# Interface chemistry of a nanobody designed against a DUF4430 protein

The target is a DUF4430 domain-containing protein from *Absicoccus*.

Target sequence: MLNAKAESTAYKVITQDDIDVQTATVTNNGITIKLWKSGHVVNANIRQSGTVSKSGYNSGLATIPEGFRPIEQQLIYYTGIAGSSANGNGKWYIDTDGSVGDFSNTTGSIERNASATWITN

Starting nanobody, numbered sequentially along the chain: QVQLQESGGGLVAAGGSLRLSCAASGNLSLFLVLGWYRQAPGKERELVASITFKDKTNYADSVKGRFTISRDNAKNTVYLAMASLKPEDTAVYYCAAATDLFGSWLPSDESDYDYWGQGTQVTVSS

A model of the two together, with the target as the first chain:
């Protein structure tokens, strides 16, 4: 440990509680988002299945809970899961207010996944 | 793969109005941002107006209150309505689209735009 002259302004002692992992799961409209947070870092695993009726932007898929929301907008590129040629590549959009949407290149029956990491407050 | 084609340019007297159209060959609702840029002879290309997938608009100060960007996803078309035109609005106008914005939702950096039209000339006579 450094002497206190610079230490009180330069760094913070990290304890076990500062690195504990908080989790959350969001399930809505065929999307499941599993979240792990340690400090300001969030890892997300995202799965989506069901039917997409419109290609383009589809809003209102889910809402990331407070405490897990990104500080900047996220684009999360996904691929289709094996066994469905209707799944195209595309991306999920996550806003800083936690809203989740989908930029779908296709319609019909889908099964998609991806993971992502972002910074939260 | 996406093609953008501008139309509606031409010669117009100062104080007049003009509407530019940009037809897209792909699904317009897949783009995060659509924009109009312009380039006058001997000048750098500059952002005129942009519209996001959430319909948030942004305008250059020089055109605020005179120009309006809009889009019609059903027609795969983005528009620029120009009113109270001035000789300094004379330029080639380019339609542009971005599918990925690297960390910003109000991009003025033209390198963020993936697709560009060939441009349409607007000439405003004094």
């Amino acid at each position: 440990m450094l002497n206190a002259k610079a230490e009180s302004t330069a760094y913070k002692v990290i304890t076990q509680d500062d690195i504990d992992v908080q989790t959350a799961t969001v399930t809505n409209n065929g999307i499941t988002i599993k979240l792990w947070k340690s400090g300001h870092v969030v890892n997300a695993n995202i799965r989506q299945s069901g039917t997409v009726s419109k290609s383009g932007y589809n809003s209102g898929l889910a809402t990331i809970p407070e405490g897990f929301r990104p500080i900047e907008q996220q684009l999360i590129y996904y691929t289709g899961i094996a066994g469905s040629s209707a799944n195209g590549n595309g991306k999920w959009y996550i806003d800083t207010d936690g809203s989740v949407g989908d930029f779908s290149n296709t319609t019909g029956s889908i099964e998609r996944n991806a993971s992502a990491t972002w910074i939260t407050n | 793969q996406v093609q953008l084609q501008e139309s509606g340019g031409g010669l117009v007297a100062a104080g007049g109005s003009l509407r530019l159209s940009c037809a897209a060959s792909g699904n317009l609702s897949l783009f995060l941002v659509l924009g109009w840029y312009r380039q006058a002879p001997g000048k750098e290309r500059e952002l005129v107006a942009s519209i996001t997938f959430k319909d948030k608009t942004n305008y250059a100060d020089s055109v605020k209150g005179r120009f309006t960007i809009s889009r019609d996803n059903a027609k795969n078309t983005v528009y620029l309505a120009m009113a109270s035109l001035k000789p300094e609005d004379t330029a080639v106008y380019y339609c542009a689209a971005a599918t990925d914005l690297f960390g910003s939702w109000l991009p003025s950096d033209e390198s963020d735009y993936d697709y560009w039209g060939q441009g349409t000339q607007v000439t405003v006579s004094s």

All structures and binding changes described here are computational predictions, not experimental observations.

## CDR1 and CDR2 around target Phe103

The first step gives the binder valine in place of Leu30, isoleucine in place of Phe53 and tyrosine in place of Leu101. In silico, affinity declines sharply relative to the starting sequence. Originally, Leu30 in CDR1 rests against target Gly56 and Asn105, Phe53 in CDR2 sits among target Tyr57, Tyr93 and Phe103, and Leu101 in CDR3 grazes target Leu75. Removing a ring from that aromatic cluster is plausibly costly, but the variant cannot be placed reliably on the target.

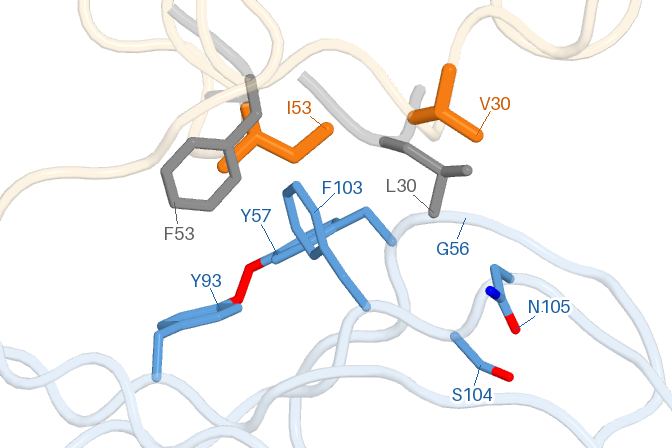
Valine in place of Leu30 and isoleucine in place of Phe53 (old side chains gray, new orange), near target Gly56, Tyr57, Tyr93 and Phe103 (blue). Only one of the repeated predictions is pictured each time, with dashes for its possible hydrogen bonds; some don't hold up in repeat predictions, and the text doesn't count them.

In the variant with aspartate in place of Leu30 and proline in place of Phe31, predicted recognition of the target is poorer. Phe31 only brushes target Phe103, and the new contacts are uncertain. A charge at a packing position may be unwelcome, or proline may distort CDR1.

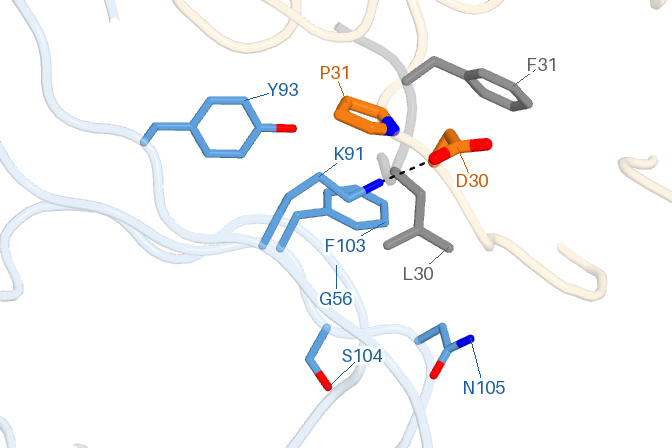
Aspartate in place of Leu30 and proline in place of Phe31, near target Gly56 and Phe103.

Judged against the starting sequence, a variant with tyrosine in place of Leu30 and lysine in place of Phe53 has a much looser predicted hold. No dependable complex emerges, although a charged lysine seems a poor substitute for a ring surrounded by aromatic side chains.

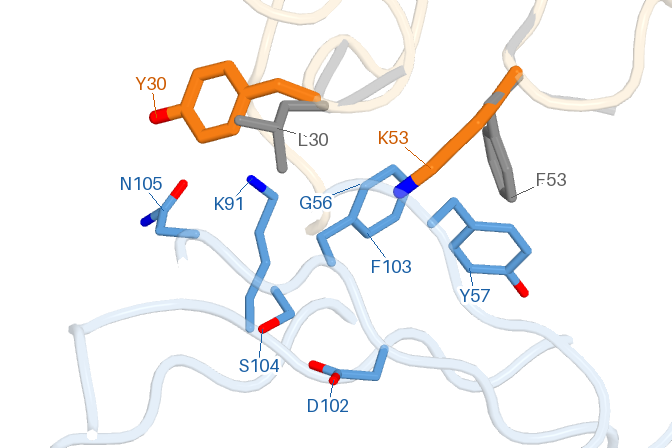
Tyrosine in place of Leu30 and lysine in place of Phe53, overlaid on the earlier pose near target Gly56, Tyr57 and Phe103.

## The target's Lys54 loop and Leu75 patch

With aspartate in place of Ser29, aspartate in place of Thr99 and phenylalanine in place of Pro107, predicted binding rises. Asp29 keeps the serine's main-chain hydrogen bond with target Tyr57, adds further bonding to that backbone, lies against target Gly56 and Tyr57, and forms a salt bridge with target Lys54. Position 99 gives up its backbone hydrogen bond to target Lys91, binder Asp100 leaves target Tyr77, and position 107 makes no lasting contact with either side chain. Charge pairing by Asp29 is the likeliest benefit, though this step does not isolate it. The variant becomes the parent sequence, on which further mutations are made.

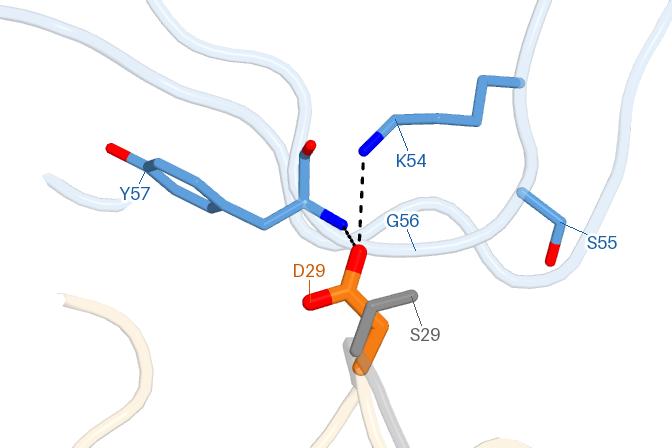
Aspartate in place of Ser29, beside target Lys54, Ser55, Gly56 and Tyr57.

If alanine is put in place of Leu101, computed binding goes up. In the parent sequence, the leucine lies across target Gln73, Gln74 and Leu75, whereas alanine hardly reaches Leu75. Binder Trp105 now settles against target Leu75 and Tyr93, suggesting that a smaller neighbor lets the indole seat better. Ala101 is carried forward.

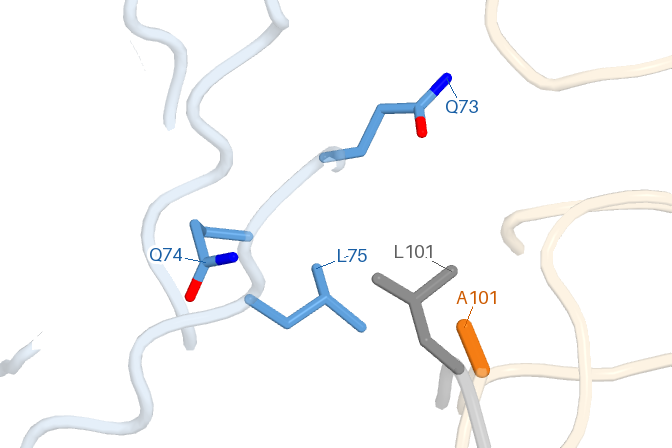
Alanine in place of Leu101, with target Gln73, Gln74 and Leu75.

For alanine in place of Asp29, proline in place of Leu32 and proline in place of Phe107, the predicted verdict is much worse binding. Ala29 loses the salt bridge and hydrogen bonds, and binder Asn27 releases the backbone of target Ser55. Pro32 keeps the leucine's contact with target Phe103 but trades target Leu75 for Lys91. A new salt bridge from binder Asp99 to that lysine apparently cannot offset the disturbance to CDR1.

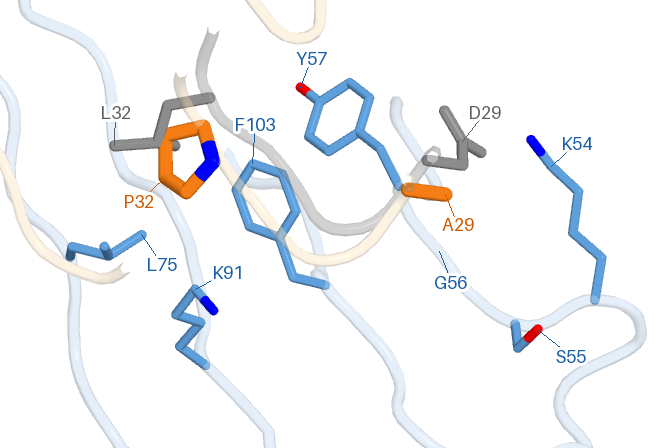
Alanine in place of Asp29 and proline in place of Leu32, with target Lys54, Tyr57, Leu75 and Phe103.

In silico, the variant with methionine in place of Leu30 and tryptophan in place of Asp100 has lower affinity than the parent sequence. Methionine extends the leucine's packing to target Ser104 and Asn105. Trp100, however, lacks the hydrogen bond to target Tyr77 that Asp100 has by now regained, and binder Trp105 withdraws from target Gln73, Leu75 and Tyr93. These CDR3 losses may outweigh the added packing.

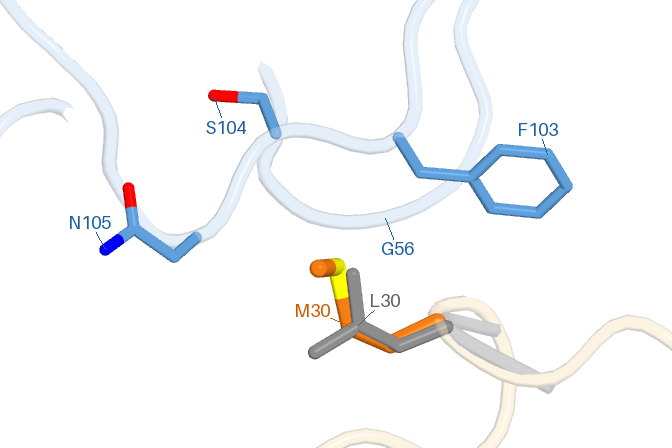
Methionine in place of Leu30, with target Gly56, Phe103, Ser104 and Asn105.

## The interface margin and target Lys91

In the variant with tyrosine in place of Phe31 and proline in place of Phe102, modelled recognition is better. The contacts do not explain this: either ring at position 31 merely skims target Phe103, and neither residue at 102 engages the target consistently. Both mutations join the parent sequence.

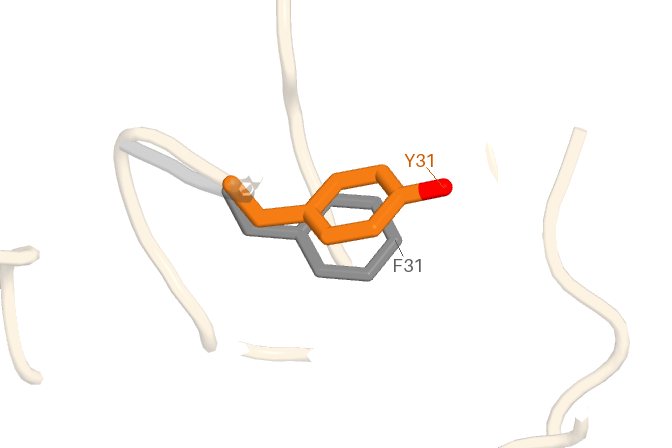
Tyrosine in place of Phe31, with no target residue close enough to be drawn.

Judged against this parent sequence, the variant with asparagine in place of Asp99 has a looser predicted hold. Asp99 by this point has the backbone hydrogen bond to target Lys91, which asparagine keeps and supplements with another. The negative charge near that lysine may therefore be worth more than an extra neutral hydrogen bond.

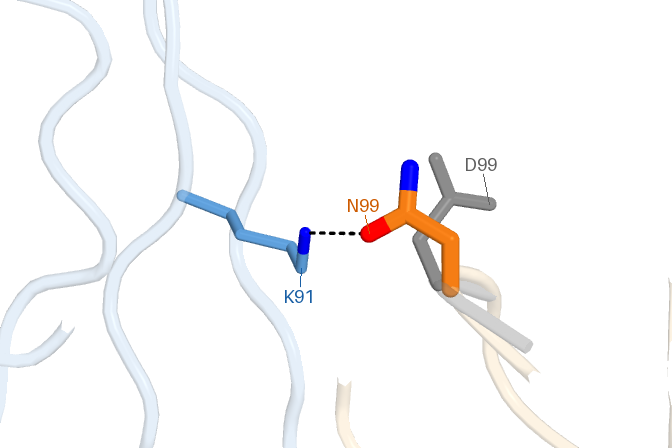
Asparagine in place of Asp99, beside target Lys91.

## CDR1 along target Lys54 to Tyr57

With serine back in place of Asp29, predicted binding falls. The salt bridge to target Lys54 and the bonds to target Tyr57 give way to glancing contacts, and binder Asn27 loses the backbone of target Ser55. This reversion isolates the aspartate's contribution and suggests that it also steadies the neighboring part of CDR1.

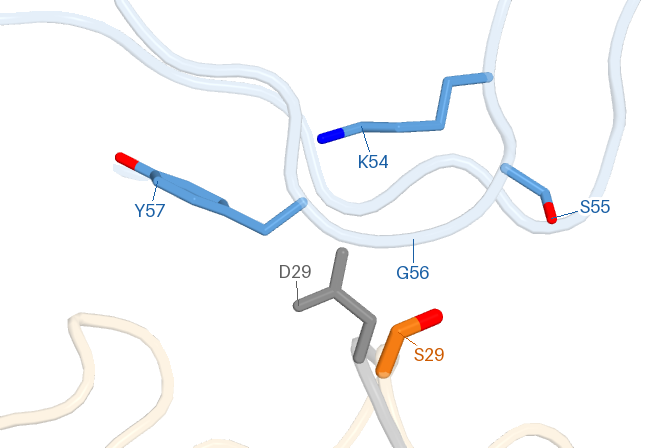
Serine in place of Asp29, beside target Lys54 through Tyr57.

If the binder carries histidine in place of Asp29, methionine in place of Leu30 and tyrosine in place of Leu32, expected binding goes down steeply. The model finds no trustworthy arrangement. Histidine cannot offer target Lys54 a negative charge, and tyrosine may crowd the space that Leu32 fills against target Leu75 and Phe103.

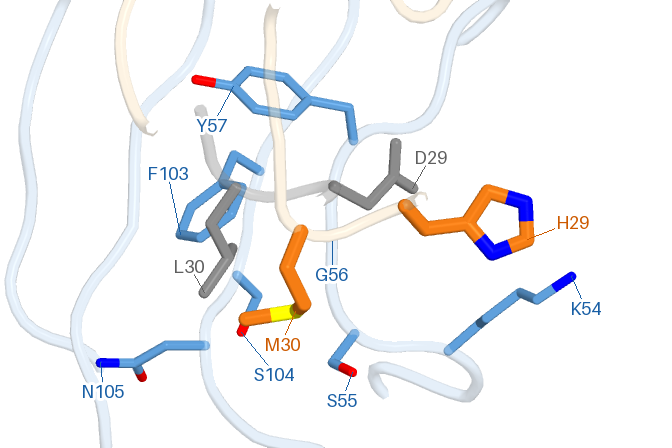
Histidine in place of Asp29 and methionine in place of Leu30, near target Lys54, Tyr57 and Phe103.

For tyrosine in place of Asn27, the computed verdict is greatly weakened binding. The asparagine hydrogen-bonds to both the backbone and the side chain of target Ser55, while tyrosine only leans against that residue. A compact amide appears to supply polar geometry that a bulky ring cannot reproduce.

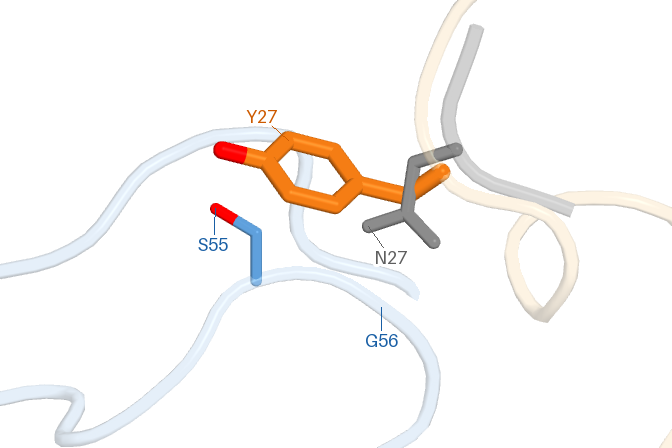
Tyrosine in place of Asn27, beside target Ser55 and Gly56.

## The aromatic surface and its flanks

In silico, with phenylalanine in place of Leu30, leucine in place of Phe53 and asparagine in place of Asp100, affinity drops far below that of the parent sequence. The mutations alter both the packing around target Phe103 and the partner of target Tyr77. With no reliable structure, their effects cannot be separated.

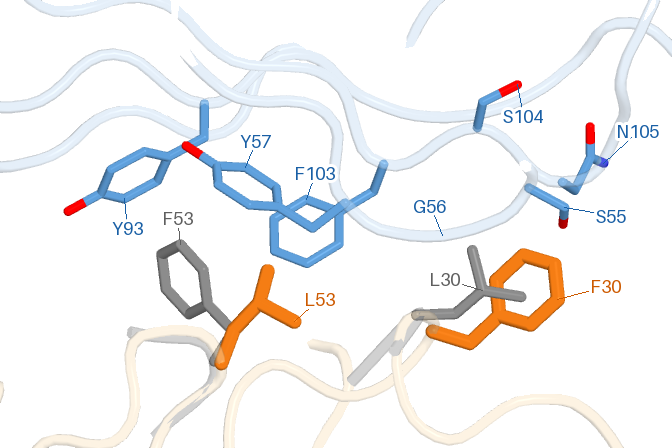
Phenylalanine in place of Leu30 and leucine in place of Phe53, overlaid on the earlier pose near target Tyr57, Tyr93 and Phe103.

In the variant with asparagine in place of both Leu30 and Trp105, predicted recognition is much poorer. Asn30 exchanges the leucine's packing for a hydrogen bond to the backbone of target Gly56, and binder Asn27 loses its bonds to target Ser55. Where Trp105 covers target Glu72, Gln73, Leu75 and Tyr93, its replacement finds no stable partner. Small polar groups seem unable to stand in for this nonpolar surface.

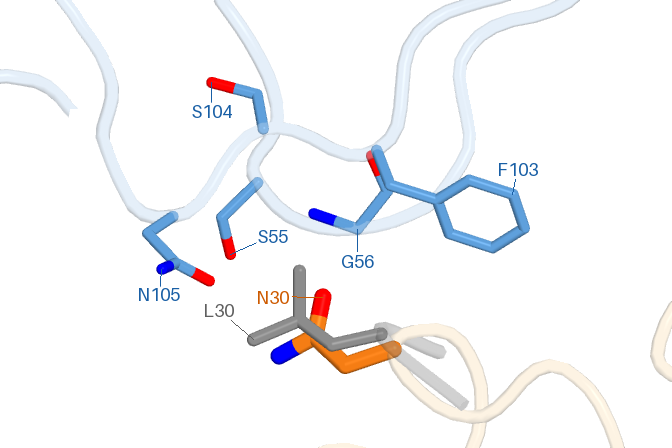
Asparagine in place of Leu30, with target Ser55, Gly56 and Phe103.

Judged against the parent sequence, a variant with glutamine in place of Leu30, tyrosine in place of Phe53 and methionine in place of Asp99 has a far looser modelled hold. Its placement is uncertain. Added polarity at positions 30 and 53 could contribute, as could the loss of charge near target Lys91.

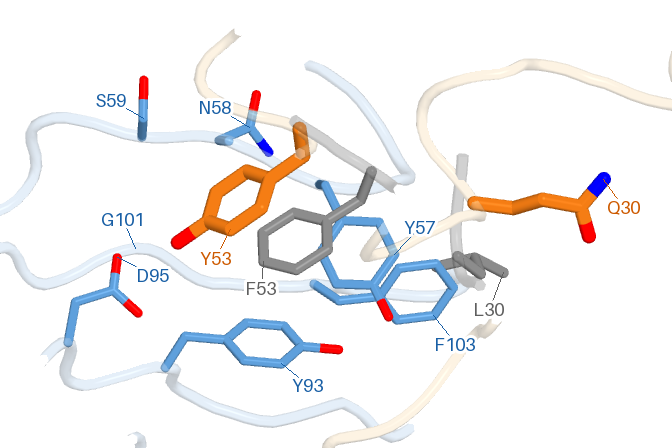
Tyrosine in place of Phe53 and glutamine in place of Leu30, with target Tyr57, Tyr93, Asp95 and Phe103.

With serine in place of Leu32 and glutamine in place of Trp105, predicted binding falls sharply. Both original side chains touch target Leu75, so the mutations probably strip that hydrophobic patch of its cover, although no convincing complex is available to confirm this.

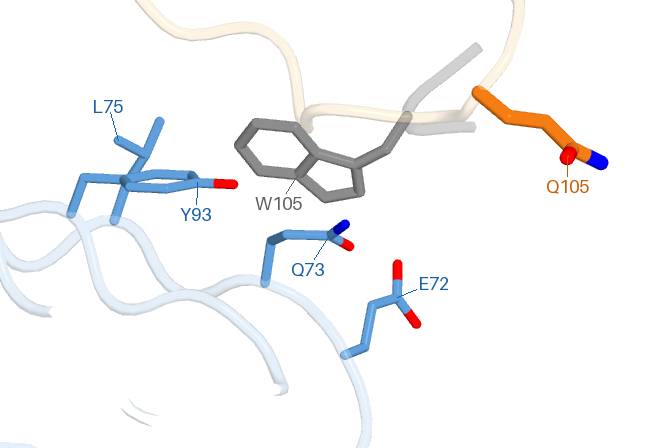
Glutamine in place of Trp105, overlaid on the earlier pose near target Glu72, Gln73, Leu75 and Tyr93.

If leucine alone is put in place of Phe53, computed binding goes down greatly. The binder no longer adopts a well-defined position on the target. Because leucine is also hydrophobic, the cluster of target Tyr57, Tyr93 and Phe103 seems to require the size and flat face of a ring. This mutation could by itself account for the loss in the earlier variant that contains it.

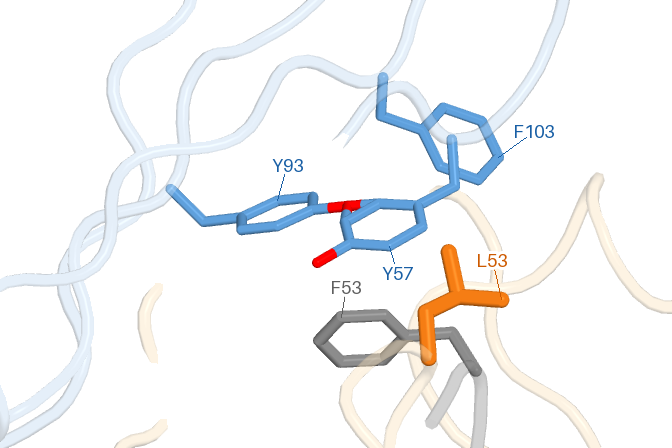
Leucine in place of Phe53, with target Tyr57, Tyr93 and Phe103.

For aspartate in place of Tyr31, the predicted verdict is much weaker binding. The tyrosine's faint contact with target Phe103 does not explain so large an effect, and the variant's contacts are unresolved. An aromatic residue here may support the shape of CDR1, or a charge may be poorly tolerated.

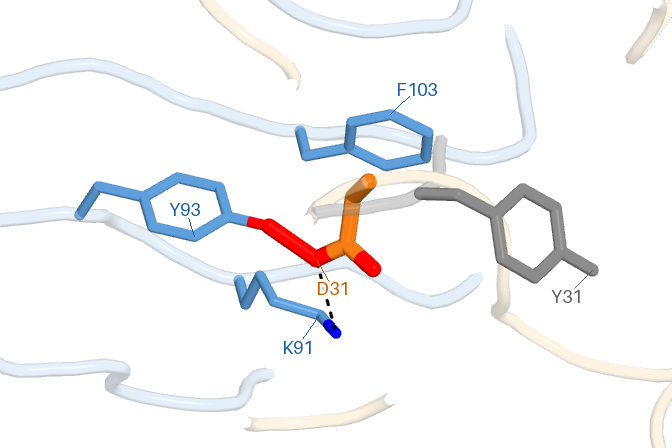
Aspartate in place of Tyr31, near target Lys91, Tyr93 and Phe103.

## The interface as a whole

The best design carries Asp29, Tyr31, Asp99, Ala101, Pro102 and Phe107. It is predicted to bind far better than the starting nanobody, and its interface is modelled with confidence.

Final sequence: QVQLQESGGGLVAAGGSLRLSCAASGNLDLYLVLGWYRQAPGKERELVASITFKDKTNYADSVKGRFTISRDNAKNTVYLAMASLKPEDTAVYYCAAADDAPGSWLFSDESDYDYWGQGTQVTVSS

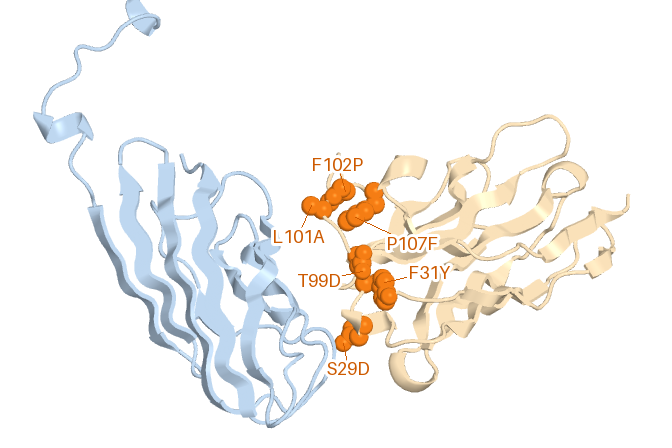
The whole final complex, with the target pale blue, the binder pale orange and side chains that differ from the start as orange spheres.

The predictions favor a binder that surrounds a nonpolar core with specific polar contacts. In CDR1, they favor an amide at position 27 for target Ser55 and an aspartate at 29 for target Lys54 and Tyr57. The core uses phenylalanine at 53 in the target's aromatic cluster, leucines at 30 and 32 around target Phe103, and tryptophan at 105 over target Leu75 and Tyr93, although the leucines and tryptophan are tested only in combined mutations. Aspartate is preferred to asparagine at 99, near target Lys91, while a small side chain suits 101 and an aromatic one suits 31. Binder Asp100 bonds to target Tyr77, and the binder's own Lys54, never varied, pairs with target Asp95. The predictions argue against removing the charge at 29 or 99, adding bulk at 27, placing an acid at 31, making the core polar, or exchanging the ring at 53 for an aliphatic chain.